Interviewer: The target is HPr, a bacterial phosphocarrier protein, with this sequence: MISQQVKVQNKIGLHARPASMLVTAADKYQSQITIWNGDRSGNAKSMINLLALRVKMNDVITIQADGIDEKEAVAALTELVESKFGEE

The binder is a nanobody that starts as: EVQLVESGGGLVKPGGSLRLSCAASGFTISDYAMFWFRQAPGKEREFVSAIDDPGDTFYADSVKGRFTISRDNAKNSLYLQMNSLRAEDTAVYYCVTYIFRSGLLVEYWGQGTLVTVSS

A model of the two together, with the target as the first chain:
Amino acid sequence: MISQQVKVQNKIGLHARPASMLVTAADKYQSQITIWNGDRSGNAKSMINLLALRVKMNDVITIQADGIDEKEAVAALTELVESKFGEE
Amino acid sequence: EVQLVESGGGLVKPGGSLRLSCAASGFTISDYAMFWFRQAPGKEREFVSAIDDPGDTFYADSVKGRFTISRDNAKNSLYLQMNSLRAEDTAVYYCVTYIFRSGLLVEYWGQGTLVTVSS
């Protein structure tokens, strides 16, 4: 199990489009992937969970993965967040 | 106290239209993602549509182009416009939201409204 913190810097945060992108990326991995926003946590492979986290610009989230491909999963999702999902 | 009350279900012929309403109380609808789910007889509940707090909409492939989710923030109400209805759309439709309470994700479901599409 590994984790990494990353700051969300796109203006609208984790709304439907970035949440969909994150689900799509997470689905490529076998690991169990959890996103933390403070004391709220959700399954990265669940659109419902991600939207319920209400991640906003400047929130620092934790990407946690546990599984055979956990390192690759955390790296890929961290990079996606750091790219601001291709948004402003 | 969070409450979700659906209305607008009924019997309609194939190709017809219905508009479902969901009156929300105990929270501000525009602060949360809102969802429509449905459950057909003998099947599991399935996702139909969502609108997130900025107003972005999302649809299951089976309803895309036929159903439109919307909300009226002044009335604290969620809507589902259903056009070109088919027999396979027959189900109980639920208004749903998910809210964190003291670190726990709580699911809130309405009582459901029955939509029957039949000749």

How does it sit on HPr?

Designer: The structures are all computed, so every effect on binding is a prediction, not a measurement. Numbering is sequential along each chain, without an antibody scheme.

The binder's F35, F37 and Y98 gather around HPr's helical I48, while binder A33 meets target L51. In CDR3, F100 lies against HPr's R40, A52 and L53, and L105 against its A52. CDR1's D31 and Y32 engage target R54. In CDR2, D52 and D56 contact HPr's H15, P54 rests on its I12, and D53 forms a salt bridge with its K56.

Interviewer: Binder D56 hydrogen-bonds to H15, in a target loop. Does D56E leave affinity intact?

Designer: Predicted affinity actually increases. Glutamate keeps that bond, packs against HPr's A16 and hydrogen-bonds to the backbone of its R17. The extra methylene probably lets the acid reach the start of that helix, where backbone amides welcome negative charge. This becomes the running best.

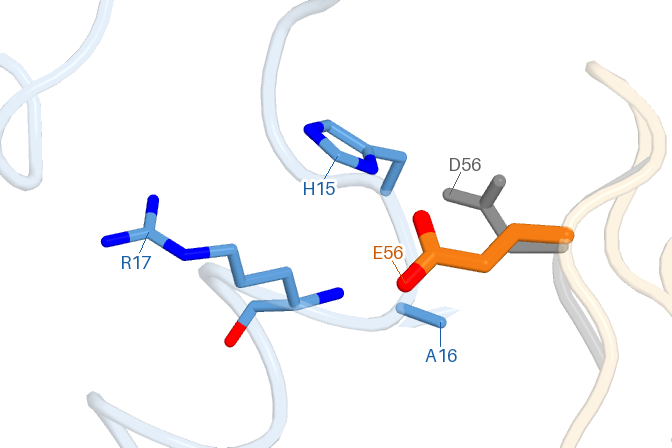
D56E beside target H15, A16 and R17, with the old side chain gray, the new one orange and target residues blue. Here and below, any dashes link polar atoms that lie close in one sampled model; only those that persist from model to model count as bonds in the text.

Interviewer: Binder D52 hydrogen-bonds to HPr's A16 backbone, beside those E56 contacts. If we make D52E/E56D, do we lose affinity?

Designer: Yes, predicted affinity falls sharply, and no reliable pose emerges. E56D only restores the starting residue, so suspicion falls on D52E, which may be too long for its backbone bond.

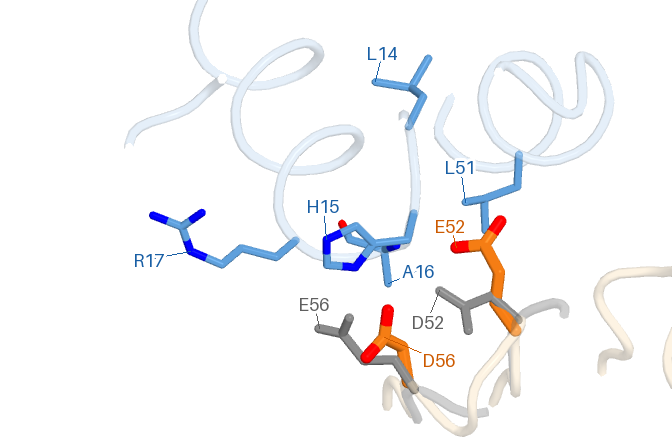
D52E/E56D overlaid on the earlier pose, near target H15, A16, R17 and L51.

Interviewer: Binder L105 touches HPr's A52. True or false: L105W would outperform the running best.

Designer: False, it is predicted to underperform badly, with no dependable placement. Tryptophan's double ring may not fit where leucine meets the helix.

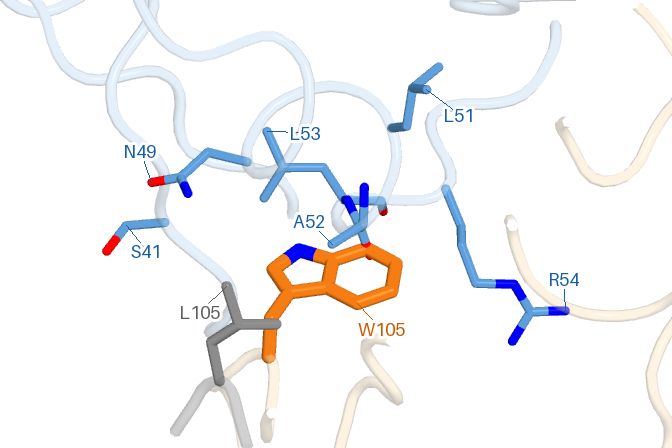
L105W overlaid on the earlier pose, near target N49, A52 and L53.

Interviewer: F35, in CDR1, lies against HPr's I48. What is the expected binding outcome of F35I?

Designer: Probably much diminished binding, and the pose is uncertain. Isoleucine is still hydrophobic, but it likely lacks the reach and flat face that the ring offers I48.

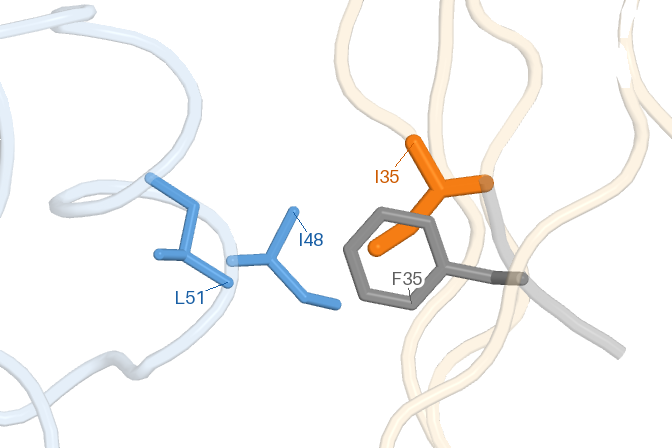
F35I beside target I48 and L51.

Interviewer: Binder P54 rests on HPr's I12, and G103 in CDR3 just grazes its D39. Could P54V/G103R give a tighter hold?

Designer: Yes, a tighter hold is predicted. Valine touches both I12 and H15 of the target, while arginine lies along D39 and forms a salt bridge with it. Broader packing and paired charges could each help, and this variant cannot separate them. Both edits carry forward.

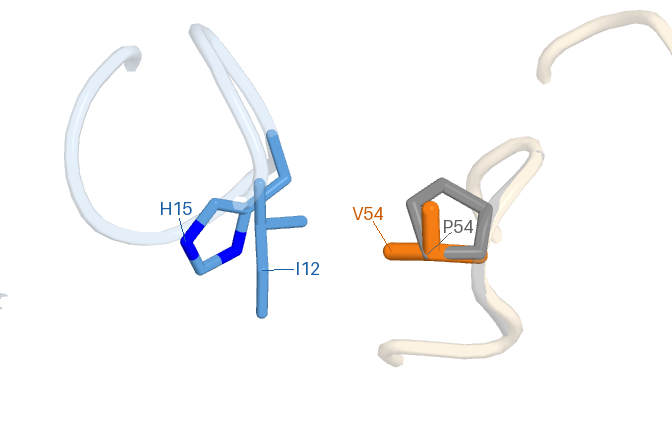
P54V beside target I12 and H15.

Interviewer: Binder E56 contacts HPr's H15 and A16, and F100 covers its R40, A52 and L53. Does E56M/F100I leave affinity intact?

Designer: No, predicted affinity drops steeply, with no convincing pose. Methionine gives up the acid's hydrogen bonding, and isoleucine gives up a ring spanning strand and helix. Either loss could be responsible.

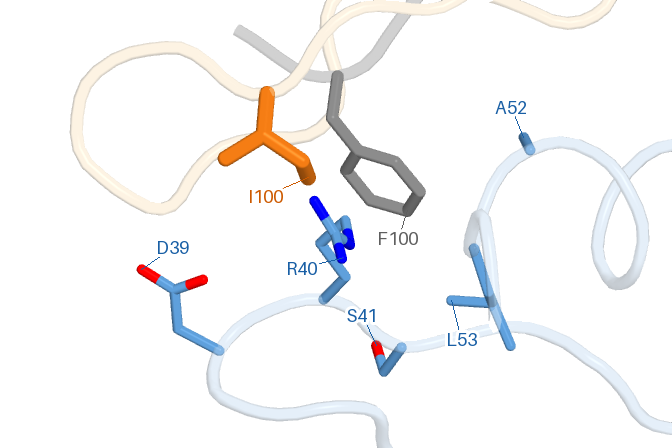
F100I near target R40, A52 and L53.

Interviewer: Binder D52 bonds to HPr's A16 backbone, and Y98 in CDR3 presses on its I48. If we make D52I/Y98Q, do we lose affinity?

Designer: Yes, computed affinity falls a long way, and the binder cannot be placed reliably. A polar contact turns greasy while a hydrophobic contact turns polar, so both edits may mismatch their partners.

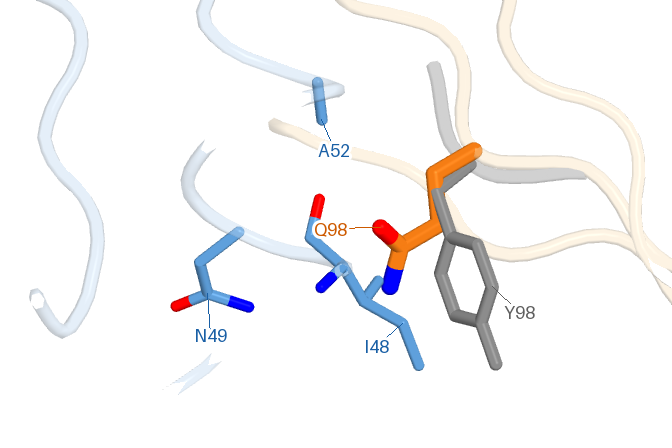
Y98Q overlaid on the earlier pose, near target I48, N49 and A52.

Interviewer: Binder D53 pairs with HPr's K56, and Y98 meets its I48. True or false: D53K/Y98W would outperform the running best.

Designer: False, it is expected to do far worse. The binder adopts a different pose, with K53 touching HPr's D27 and bonding to its backbone, and W98 against target S20, M21 and T24. Repulsion between lysines, crowding at I48, or both may disfavor the original arrangement.

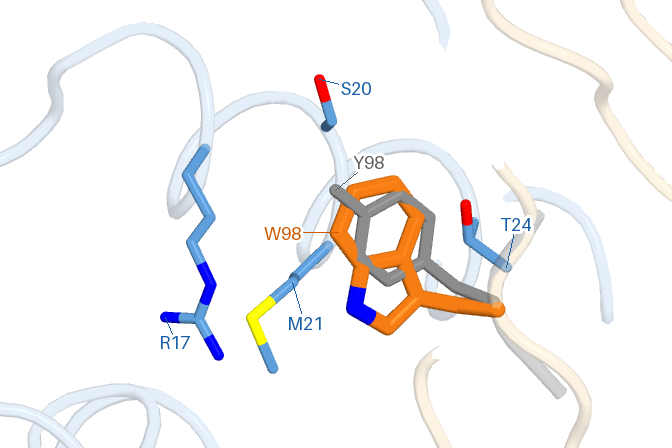
Y98W with the two binders superimposed, near target S20, M21 and T24.

Interviewer: S102, in CDR3, only brushes HPr's R40. What is the expected outcome of S102Q?

Designer: Probably unchanged binding. Glutamine makes equally little contact, suggesting that neither side chain contributes much. The running best keeps serine.

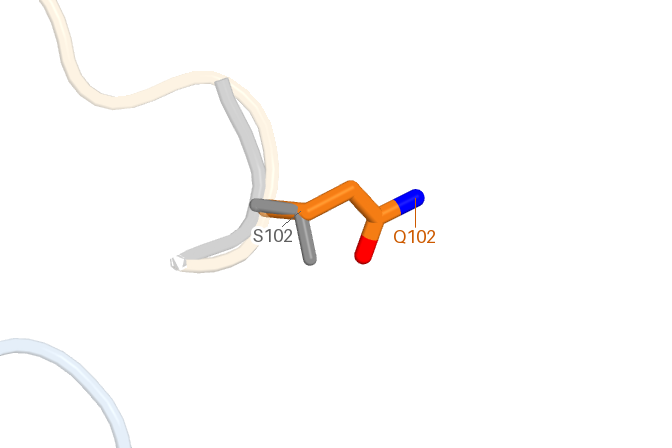
S102Q, with no target residue close enough to draw.

Interviewer: Binder V54 sits against HPr's I12 and H15. Could V54A tighten the hold?

Designer: No, the modelled hold is looser. Alanine scarcely reaches either residue, and binder R103 also loses its salt bridge to target D39. Valine's two methyl groups seem to fill useful space against this loop, though the local contacts don't explain the distant loss.

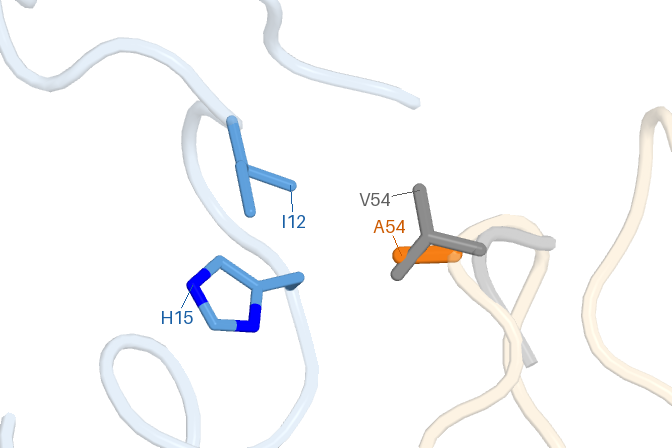
V54A beside target I12 and H15.

Interviewer: Back to binder F35, on HPr's I48. Does F35Y leave affinity intact?

Designer: In fact, predicted affinity increases. Tyrosine keeps the ring against I48, and binder D52 gains contact with target L51. No hydrogen bond appears for the added hydroxyl, so a subtle change in seating is only a possible explanation. Y35 joins the running best.

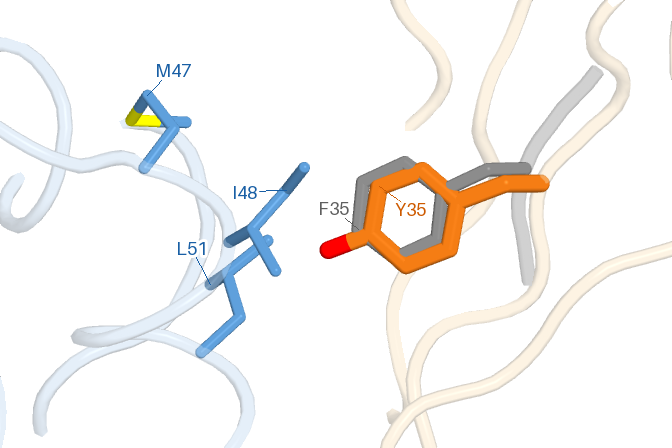
F35Y beside target M47, I48 and L51.

Interviewer: Binder Y32 leans on HPr's R54, and D52 now meets both its A16 backbone and L51. If we make Y32Q/D52V, do we lose affinity?

Designer: Yes, a large loss is predicted, with no trustworthy pose. Valine cannot supply aspartate's hydrogen bond, and glutamine offers the arginine no aromatic face. Either might account for it.

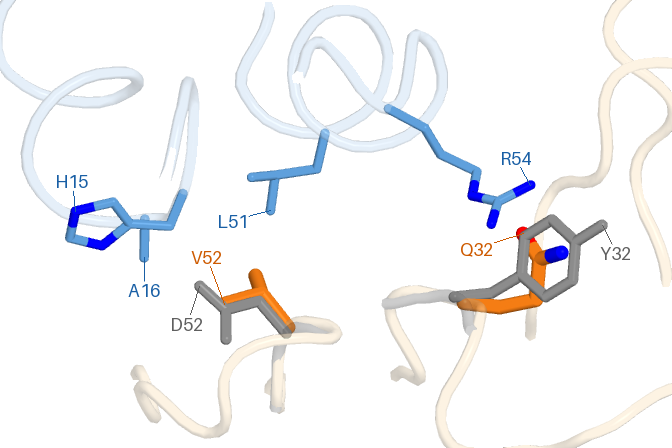
Y32Q/D52V overlaid on the earlier pose, near target H15, A16, L51 and R54.

Interviewer: Binder A33 touches HPr's L51, and V54 its I12 and H15. True or false: A33F/V54L would outperform the running best.

Designer: False, it is predicted to fall far behind, and its placement is unresolved. Both edits add bulk where contact already exists. A ring replacing alanine seems the likelier source of crowding, but leucine may contribute.

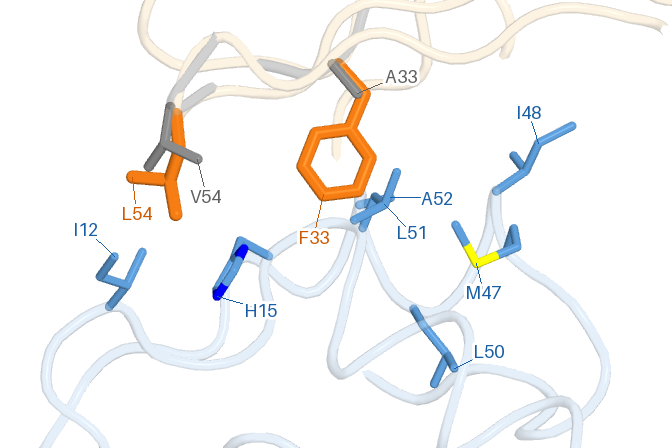
A33F/V54L overlaid on the earlier pose, near target I12, H15 and L51.

Interviewer: Binder Y35 covers HPr's I48, and D53 pairs with its K56. What should we expect from Y35L/D53Q?

Designer: Probably far weaker binding, without a clear pose. The variant removes an aromatic ring and the salt bridge's negative charge together, so their separate costs are unknown.

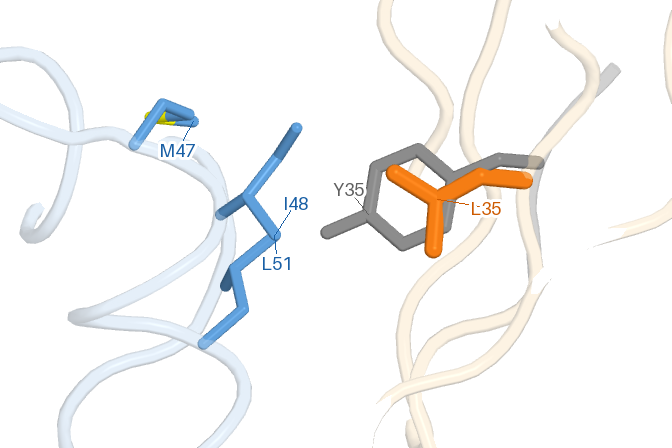
Y35L beside target M47, I48 and L51.

Interviewer: Binder V54 meets HPr's I12 and H15, while F100 spans its R40, A52 and L53. Could V54F/F100V give a tighter hold?

Designer: No, the predicted hold is much looser, and no arrangement is convincing. Phenylalanine may overfill the space by the target loop, while valine may leave the broader patch uncovered.

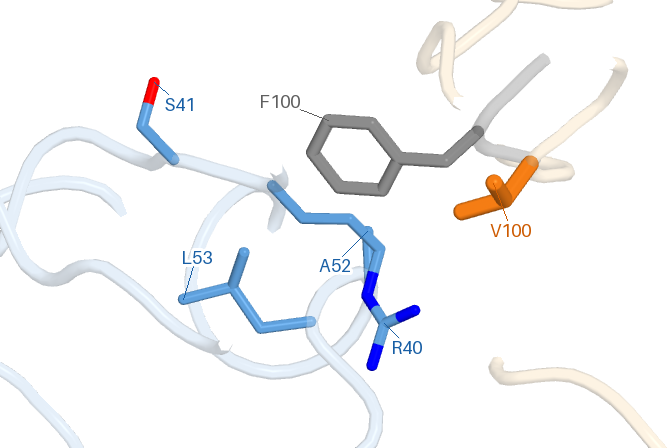
F100V near target R40, S41, A52 and L53.

Interviewer: Binder Y35 contacts HPr's I48, and D52 its A16 and L51. Does Y35A/D52T leave affinity intact?

Designer: No, computed affinity drops heavily, leaving the pose in doubt. Alanine probably opens a gap beside I48. Threonine can hydrogen-bond, but may lack the reach or charge to replace aspartate.

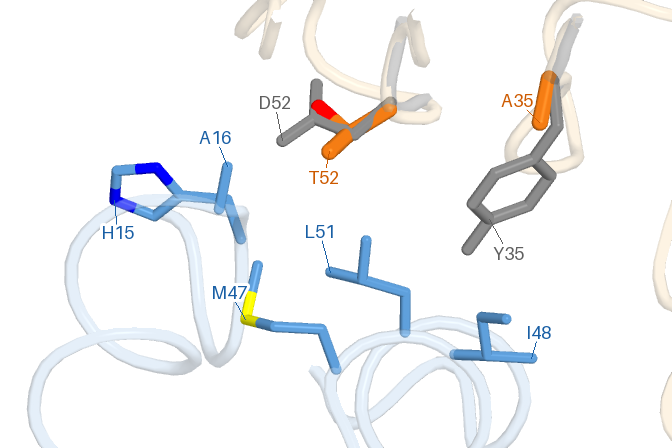
Y35A/D52T overlaid on the earlier pose, near target A16, I48 and L51.

Interviewer: In the running best, E56 hydrogen-bonds to HPr's H15 and A16 backbone, and also rests against A16. If we make E56Y, do we lose affinity?

Designer: Yes, predicted affinity falls. Tyrosine still touches A16 but makes neither hydrogen bond. That suggests glutamate's value lies in its polar end, and packing alone cannot replace it.

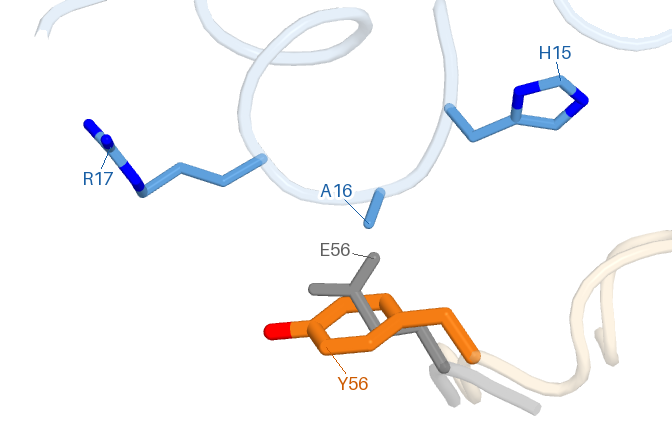
E56Y beside target H15, A16 and R17.

Interviewer: Binder Y98 lies on HPr's I48. True or false: Y98L would outperform the running best.

Designer: False, it is predicted to underperform by a wide margin. Yet leucine still touches I48, and the binder's framework F37 gains contact there, so the contacts don't explain the drop. Tyrosine's broad ring may simply fit better.

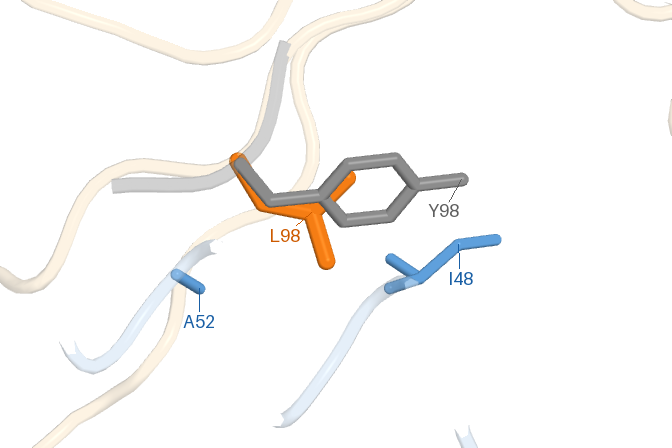
Y98L beside target I48 and A52.

Interviewer: Which design ranks highest overall?

Designer: The one carrying F35Y/P54V/D56E/G103R. It is predicted to bind far better than the start, with a confidently modelled interface in which binder F58 also lies against HPr's A16, M47 and L51.

Its sequence is: EVQLVESGGGLVKPGGSLRLSCAASGFTISDYAMYWFRQAPGKEREFVSAIDDVGETFYADSVKGRFTISRDNAKNSLYLQMNSLRAEDTAVYYCVTYIFRSRLLVEYWGQGTLVTVSS

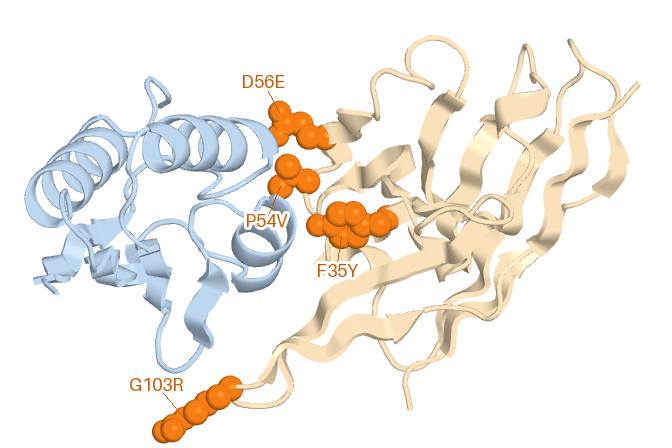
The whole final complex, with the target pale blue, the binder pale orange and side chains that differ from the start as orange spheres.

Interviewer: What does this target want from a binder?

Designer: The predictions favor aromatic rings around HPr's helical I48. At binder position 35, tyrosine beats phenylalanine, which far outranks isoleucine, and at 98 tyrosine far outranks leucine. Against the target's I12, H15 and A16, they favor a compact hydrophobic valine at binder position 54 and a glutamate at 56 that can reach backbone hydrogen bonds.

They also favor keeping the binder's small A33, short acidic D52 and aromatic Y32 and F100, with D53 and R103 facing opposite charges at target K56 and D39. Those preferences come from paired edits, so each is less certain.

The changes to avoid, on these predictions, are stripping rings from the hydrophobic patch, removing CDR2's acids, and adding bulk where the fit already looks close, as at binder position 105 and probably 33.